# Designing a minibinder for a PTS system IIA component

The target was the PTS system IIA component (Glc family) from Bacillota.

Target sequence: MSLLKKLGKKELQLFADTDVVSPVNGEIIPASEINDGVFAQEMMGQTIGIIPSDGTVVSPVNGTIVALYPTGHAFGIMGKNGNGYLIHIGINTSSMNGKGFKCFVQQGDEVAAGQKIIDVDLSEVKKEGHDTTIMIIVTDKAKDDYKIDFIDPTIVERANKINK

Starting binder: DEEEKEEYKEILKELLEELKEEKKDEGIDLDDYISPAEFFLEILDTGDDEFVSAFHKSLNNFIEKLIEFLRRRRR

The predicted pose of the binder on its target:
Amino acid sequence: MSLLKKLGKKELQLFADTDVVSPVNGEIIPASEINDGVFAQEMMGQTIGIIPSDGTVVSPVNGTIVALYPTGHAFGIMGKNGNGYLIHIGINTSSMNGKGFKCFVQQGDEVAAGQKIIDVDLSEVKKEGHDTTIMIIVTDKAKDDYKIDFIDPTIVERANKINK
Amino acid sequence: DEEEKEEYKEILKELLEELKEEKKDEGIDLDDYISPAEFFLEILDTGDDEFVSAFHKSLNNFIEKLIEFLRRRRR
Repeated sequence: MSLLKKLGKKELQLFADTDVVSPVNGEIIPASEINDGVFAQEMMGQTIGIIPSDGTVVSPVNGTIVALYPTGHAFGIMGKNGNGYLIHIGINTSSMNGKGFKCFVQQGDEVAAGQKIIDVDLSEVKKEGHDTTIMIIVTDKAKDDYKIDFIDPTIVERANKINK
Repeated sequence: DEEEKEEYKEILKELLEELKEEKKDEGIDLDDYISPAEFFLEILDTGDDEFVSAFHKSLNNFIEKLIEFLRRRRR
């Protein structure tokens, strides 16, 4: 039993409210390499992709779950840094109707960066013929031209900081 | 507001239905619009107002492009 659990949930904040972490183990790719025109053109906001090596998906930021798709293939978080984030698991995976997705949170929940949100069965996603790439989409706060300065494409572990 | 969100839903549902009818005749280019239309509809159905508002510009731009695309095909 870790000392952090004994001290209570106030010590769950291993990351600053300005930190963005990888929601999965995998390989970061630029939006242009995502095999879907909407995501590749960043039509919904600044986007990076991560090709996952396993199916545990955590929150990339400290924030609040503000959208949770009933199928479990995507969720939205309003970050304490003032940005909204959409995490979309796989391409066209809404058509799986929740098969292979297990959600551990509810809409309205406060979450910490690195907190488990969804387990996805990557084998089931691939078996159904879907690309497993996970997209992080950042909504614009409608302020100055600031964009998140993500690290260059590389192999990352879950909860590694991915903003510079 | 909440009425504006419902108007977007109805617009997208009508456009999506039109896209699916045309897909029965022709295939490939229409998938590039059907998938994003369904995605935006899911955001409107499941997101709270603050989250949906963060996508407002992208949604307007997509709807304008989709309407223009459909008008050109009816020629």

All structures and binding outcomes here were computer predictions, not measurements.

## Helix 3 and the target's methionines

The first step put G47I and F55L into the binder, and predicted affinity held. I47 settled against the target's V66 and A67, while the smaller L55 kept target T139 but lost M44 and L86. Gain and loss may have cancelled, and the parent sequence stayed.

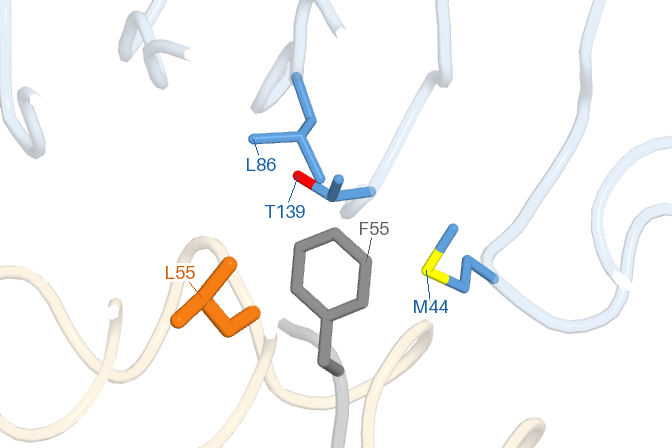
F55L near target M44, L86 and T139, with the old side chain gray, the new one orange and target residues blue. Throughout, dashed lines are the polar contacts of just the one model drawn; some don't hold up in repeat predictions, and the text doesn't count them.

Taken together, S58A and F62A appeared to disfavor binding in the prediction. Binder S58 had grazed target M43, M44 and G45, and F62 had rested on M43. No reliable pose emerged, perhaps because alanine covered too little of this greasy patch.

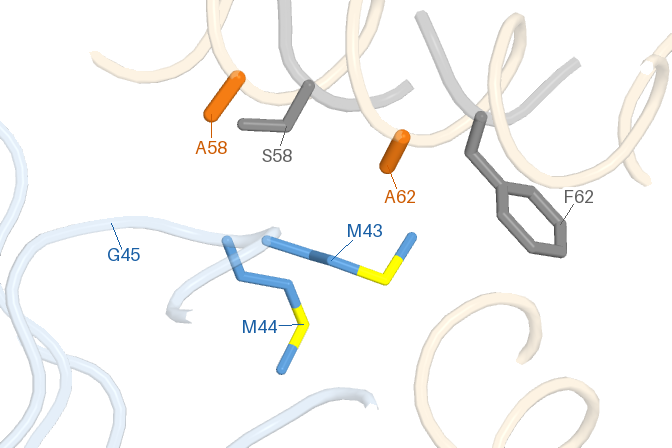
S58A and F62A beside target M43, M44 and G45.

For predicted binding, A54E with F55Y was harmful. The model could not place this binder confidently either. Both swaps added polar groups where the binder had packed on target T139 and, through F55, on M44 and L86. Burying such groups without partners can be costly.

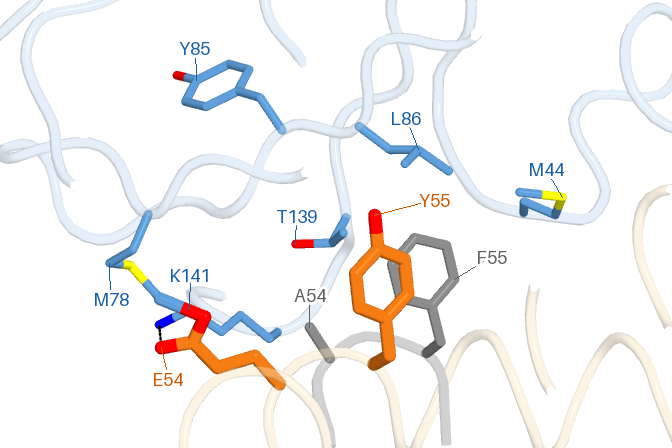
A54E and F55Y near target M44, M78, L86 and T139.

Given D32S, P36G and A54V, the binder was expected to bind far better. The pose shifted: V54 lay on target M78, where A54 had met T139. Binder S32 and G36 made only light contact, but Y33 now packed on target V38 and M43 and hydrogen-bonded to Q41. Losing a charge and a rigid proline may have let helix 2 reseat, though no swap was tested alone. This became the parent sequence.

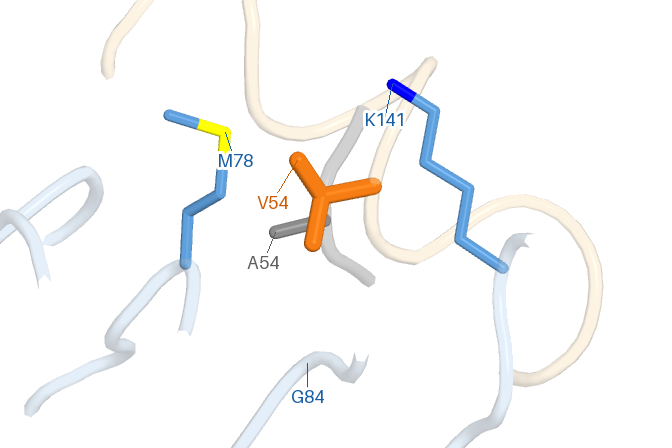
A54V near target M78, G84 and K141, with the old binder laid onto the new pose.

## Helix 2 and the edges of the interface

The next mutant, Y33I with E50I and K57Y, was classed as strongly affinity-reducing in the prediction. The pose moved, and I50 met target V66 where E50 had met M78. I33 only brushed target V38, giving up tyrosine's packing and its bond to Q41. Y57 lay along target T139 to K141 but could not keep lysine's salt bridge to D144. The new packing apparently did not repay those losses.

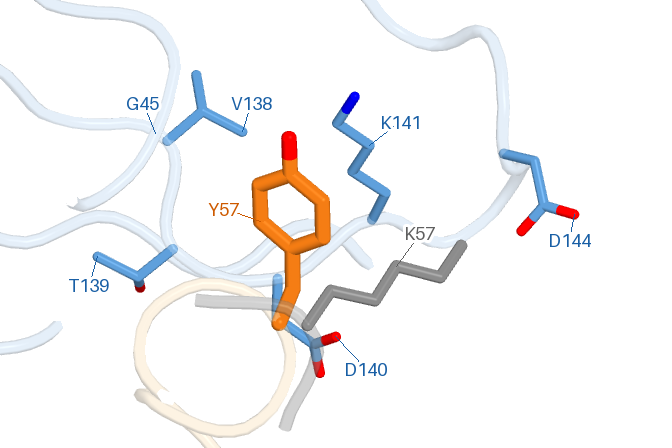
K57Y beside target T139, D140, K141 and D144.

In the modelled complex, I43L was an affinity-enhancing change. Leucine kept target Y69 and let go of A67, while binder F40 gained target L86, S58 gained T139, and K57 bonded to the backbone of A142. Moving the side chain's branch point may have let both helices settle. The swap joined the parent sequence.

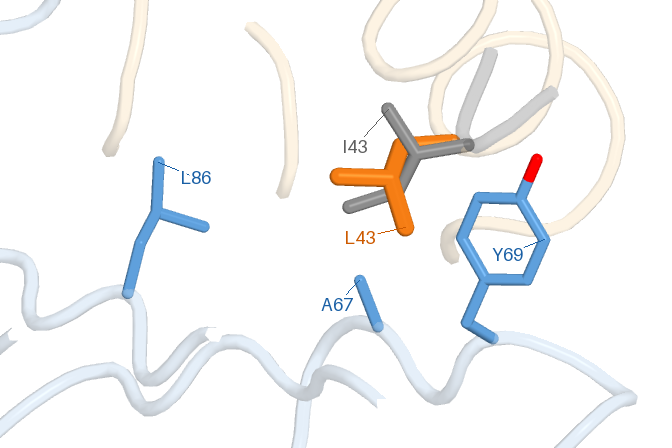
I43L near target A67, Y69 and L86.

## The far end of helix 3

When F62K and L66R went in, predicted affinity fell sharply. Binder F62 had covered target V38, M43 and M44, and L66 had grazed M43. No convincing pose remained, plausibly because charges suited this hydrophobic surface poorly.

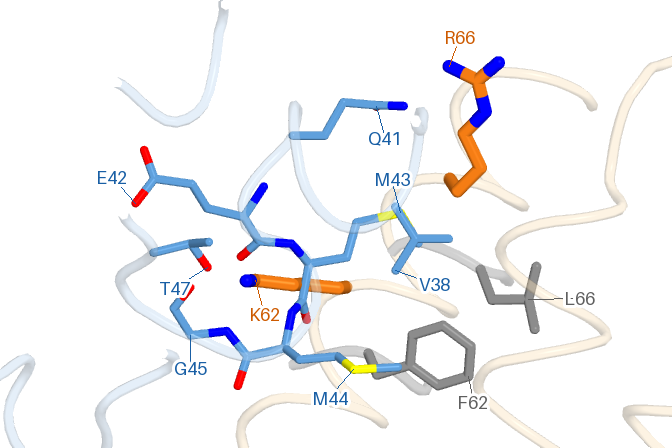
F62K and L66R near target V38, M43 and M44, with the variant laid onto the earlier pose.

On its own, R73F appeared binding-neutral in the model. Neither side chain touched the target steadily, and although binder E50 lost target M78, this seemed to matter little. The swap was not kept.

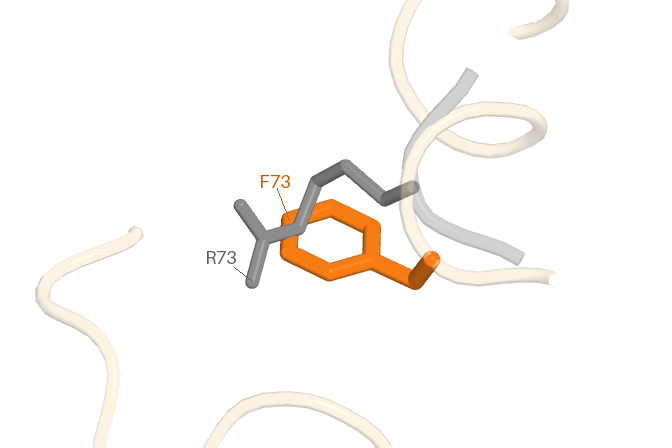
R73F, with no target residue close enough to draw.

For predicted binding, E42P with F62T was very harmful. Binder P42 kept target Y69 but lost P70, and proline can distort a helix. The short T62 only skimmed target M43 and M44, leaving V38 behind. Binder S35 also lost its hydrogen bond to target N92.

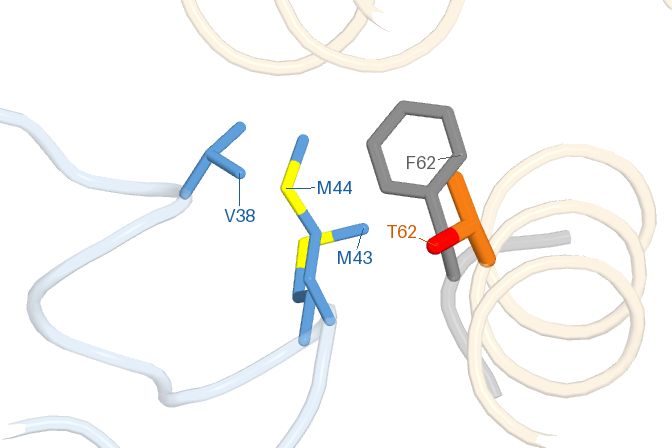
F62T near target V38, M43 and M44.

## The target's central strands and nearby loops

With E38M, E42M and F55Y, the binder was expected to bind far worse. Its M38 made no steady contact, while M42 spread over target A67 to Y69. Y55 left target G76, Y85 and L86 for M78 and D140, and the shifted pose broke the bonds to target Q41 and N92. The extra hydroxyl may have fitted badly, but the other swaps could share the blame.

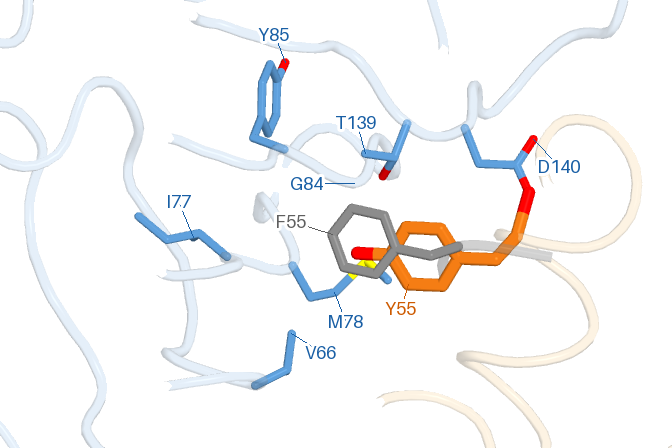
F55Y near target M78, G84, Y85, T139 and D140.

The mutant carrying E38A and V54Y was classed as reducing predicted affinity. Binder E38 had only grazed target Y69, and alanine made no lasting contact. Y54 reached beyond target M78 to T139 and K141, but binder Y33 lost its bond to Q41 and F40 lost L86. The bulky ring may have nudged the binder out of position.

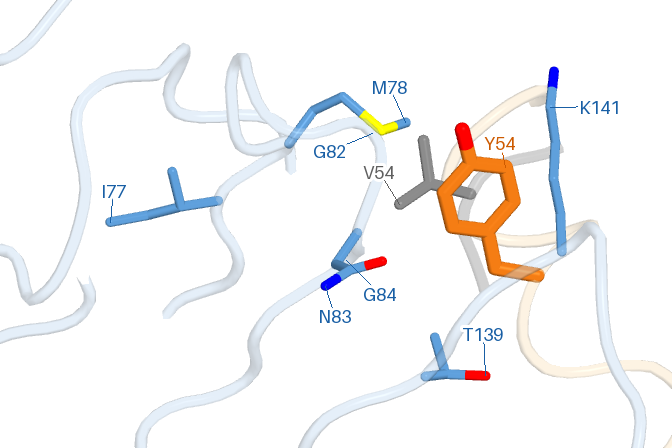
V54Y near target M78, T139 and K141.

In the modelled complex, H56M with S58E and F62Y was an affinity-reducing change. M56 lost histidine's faint contact with target K141. E58 bonded to target T139 in place of serine's bond to the M44 backbone, and Y62 kept V38 and M43 but lost M44. The larger, more polar pair may have crowded this loop.

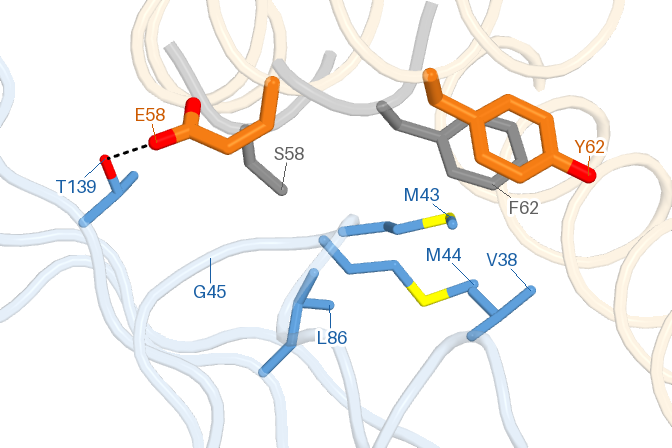
S58E and F62Y near target V38, M43, M44 and T139.

Putting in F55H and K65R made predicted affinity drop steeply. Binder F55 had lain on target G76, G84 to L86 and T139, and K65 on M43. The model found no dependable pose, and histidine may have been too polar for that strand surface.

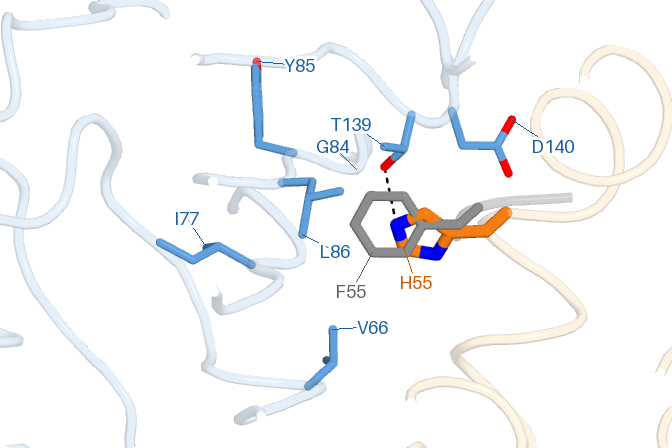
F55H near target G84, Y85, L86 and T139.

Taken alone, F39M appeared neutral for predicted binding. Methionine kept target M44 and Y69 but lost A74, L86 and H88, while binder F55 picked up target V66. A flexible hydrophobic side chain seemed sufficient here, but the parent sequence retained F39.

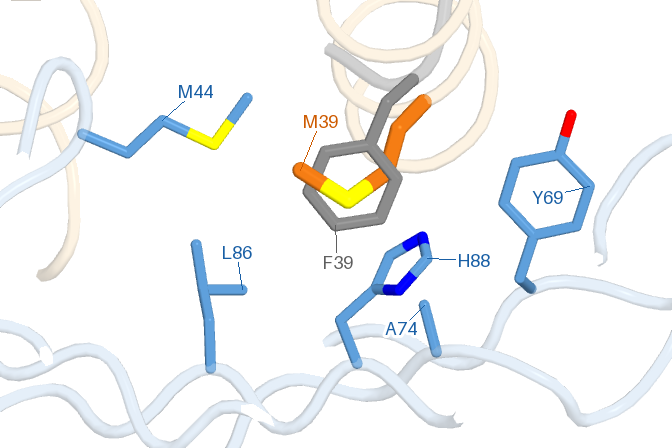
F39M among target M44, Y69, A74, L86 and H88.

## The loop between helices 2 and 3

For predicted binding, G47R was severely harmful. Like glycine, arginine only grazed the target around V66 and Q107. However, binder F39 lost target M44 and A74, and S35 lost N92. A long, charged side chain in this loop may have displaced helix 2.

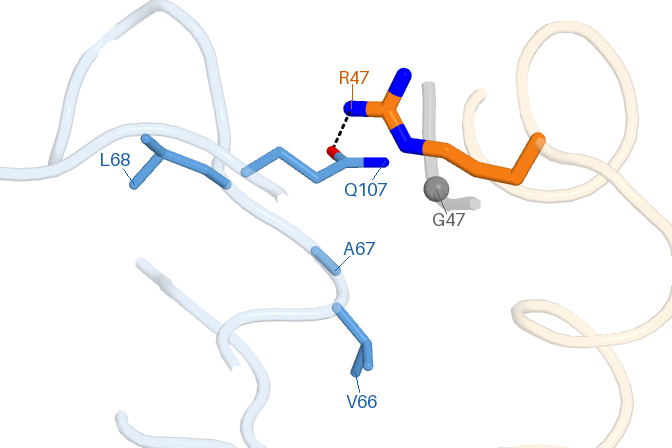
G47R near target V66, A67, L68 and Q107.

Given G47V and R75Q, the binder was expected to bind better. V47 touched target V66, A67 and Q107 as lightly as glycine had, and position 75 stayed clear of the target. Binder T46 gained packing on target A67 and L68, and F39 a backbone hydrogen bond with Y69, though D48 lost its backbone bond to V66. Valine may have reshaped the loop, but its effect was not isolated. Both swaps were kept.

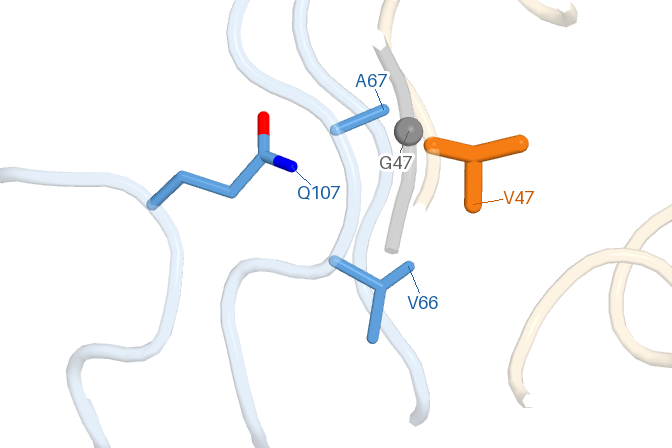
G47V near target V66, A67 and Q107.

## What this target wants

The best design carried D32S, P36G, I43L, G47V, A54V and R75Q. It had a confidently modelled interface and was predicted to bind far better than the starting binder.

Final binder: DEEEKEEYKEILKELLEELKEEKKDEGIDLDSYISGAEFFLELLDTVDDEFVSVFHKSLNNFIEKLIEFLRRRRQ

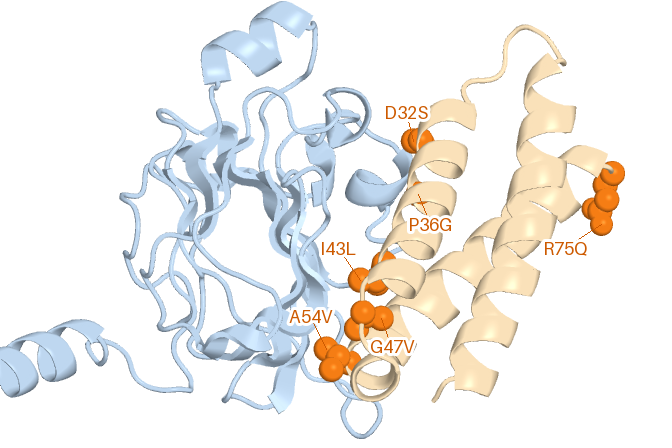
The final complex, with the target pale blue, the binder pale orange and side chains that differ from the start as orange spheres.

The predictions favored a hydrophobic center, with binder F55 on the target's strands near L86 and F62 over target V38 and M43. Every variant replacing F62, or making position 55 more polar, fared worse, though always alongside other swaps. Binder position 39 accepted phenylalanine or methionine against target M44 and Y69, position 43 preferred leucine to isoleucine, and a compact valine at 54 appeared to suit target M78.

Around that center, the favored designs kept hydrogen bonds from binder Y33 to target Q41, S35 to N92, and S58 to the M44 backbone, with K57 near target D140. The predictions argued against arginine at binder position 47, where valine was accommodated, and against charge on the hydrophobic patches or extra bulk at binder positions 54 and 58.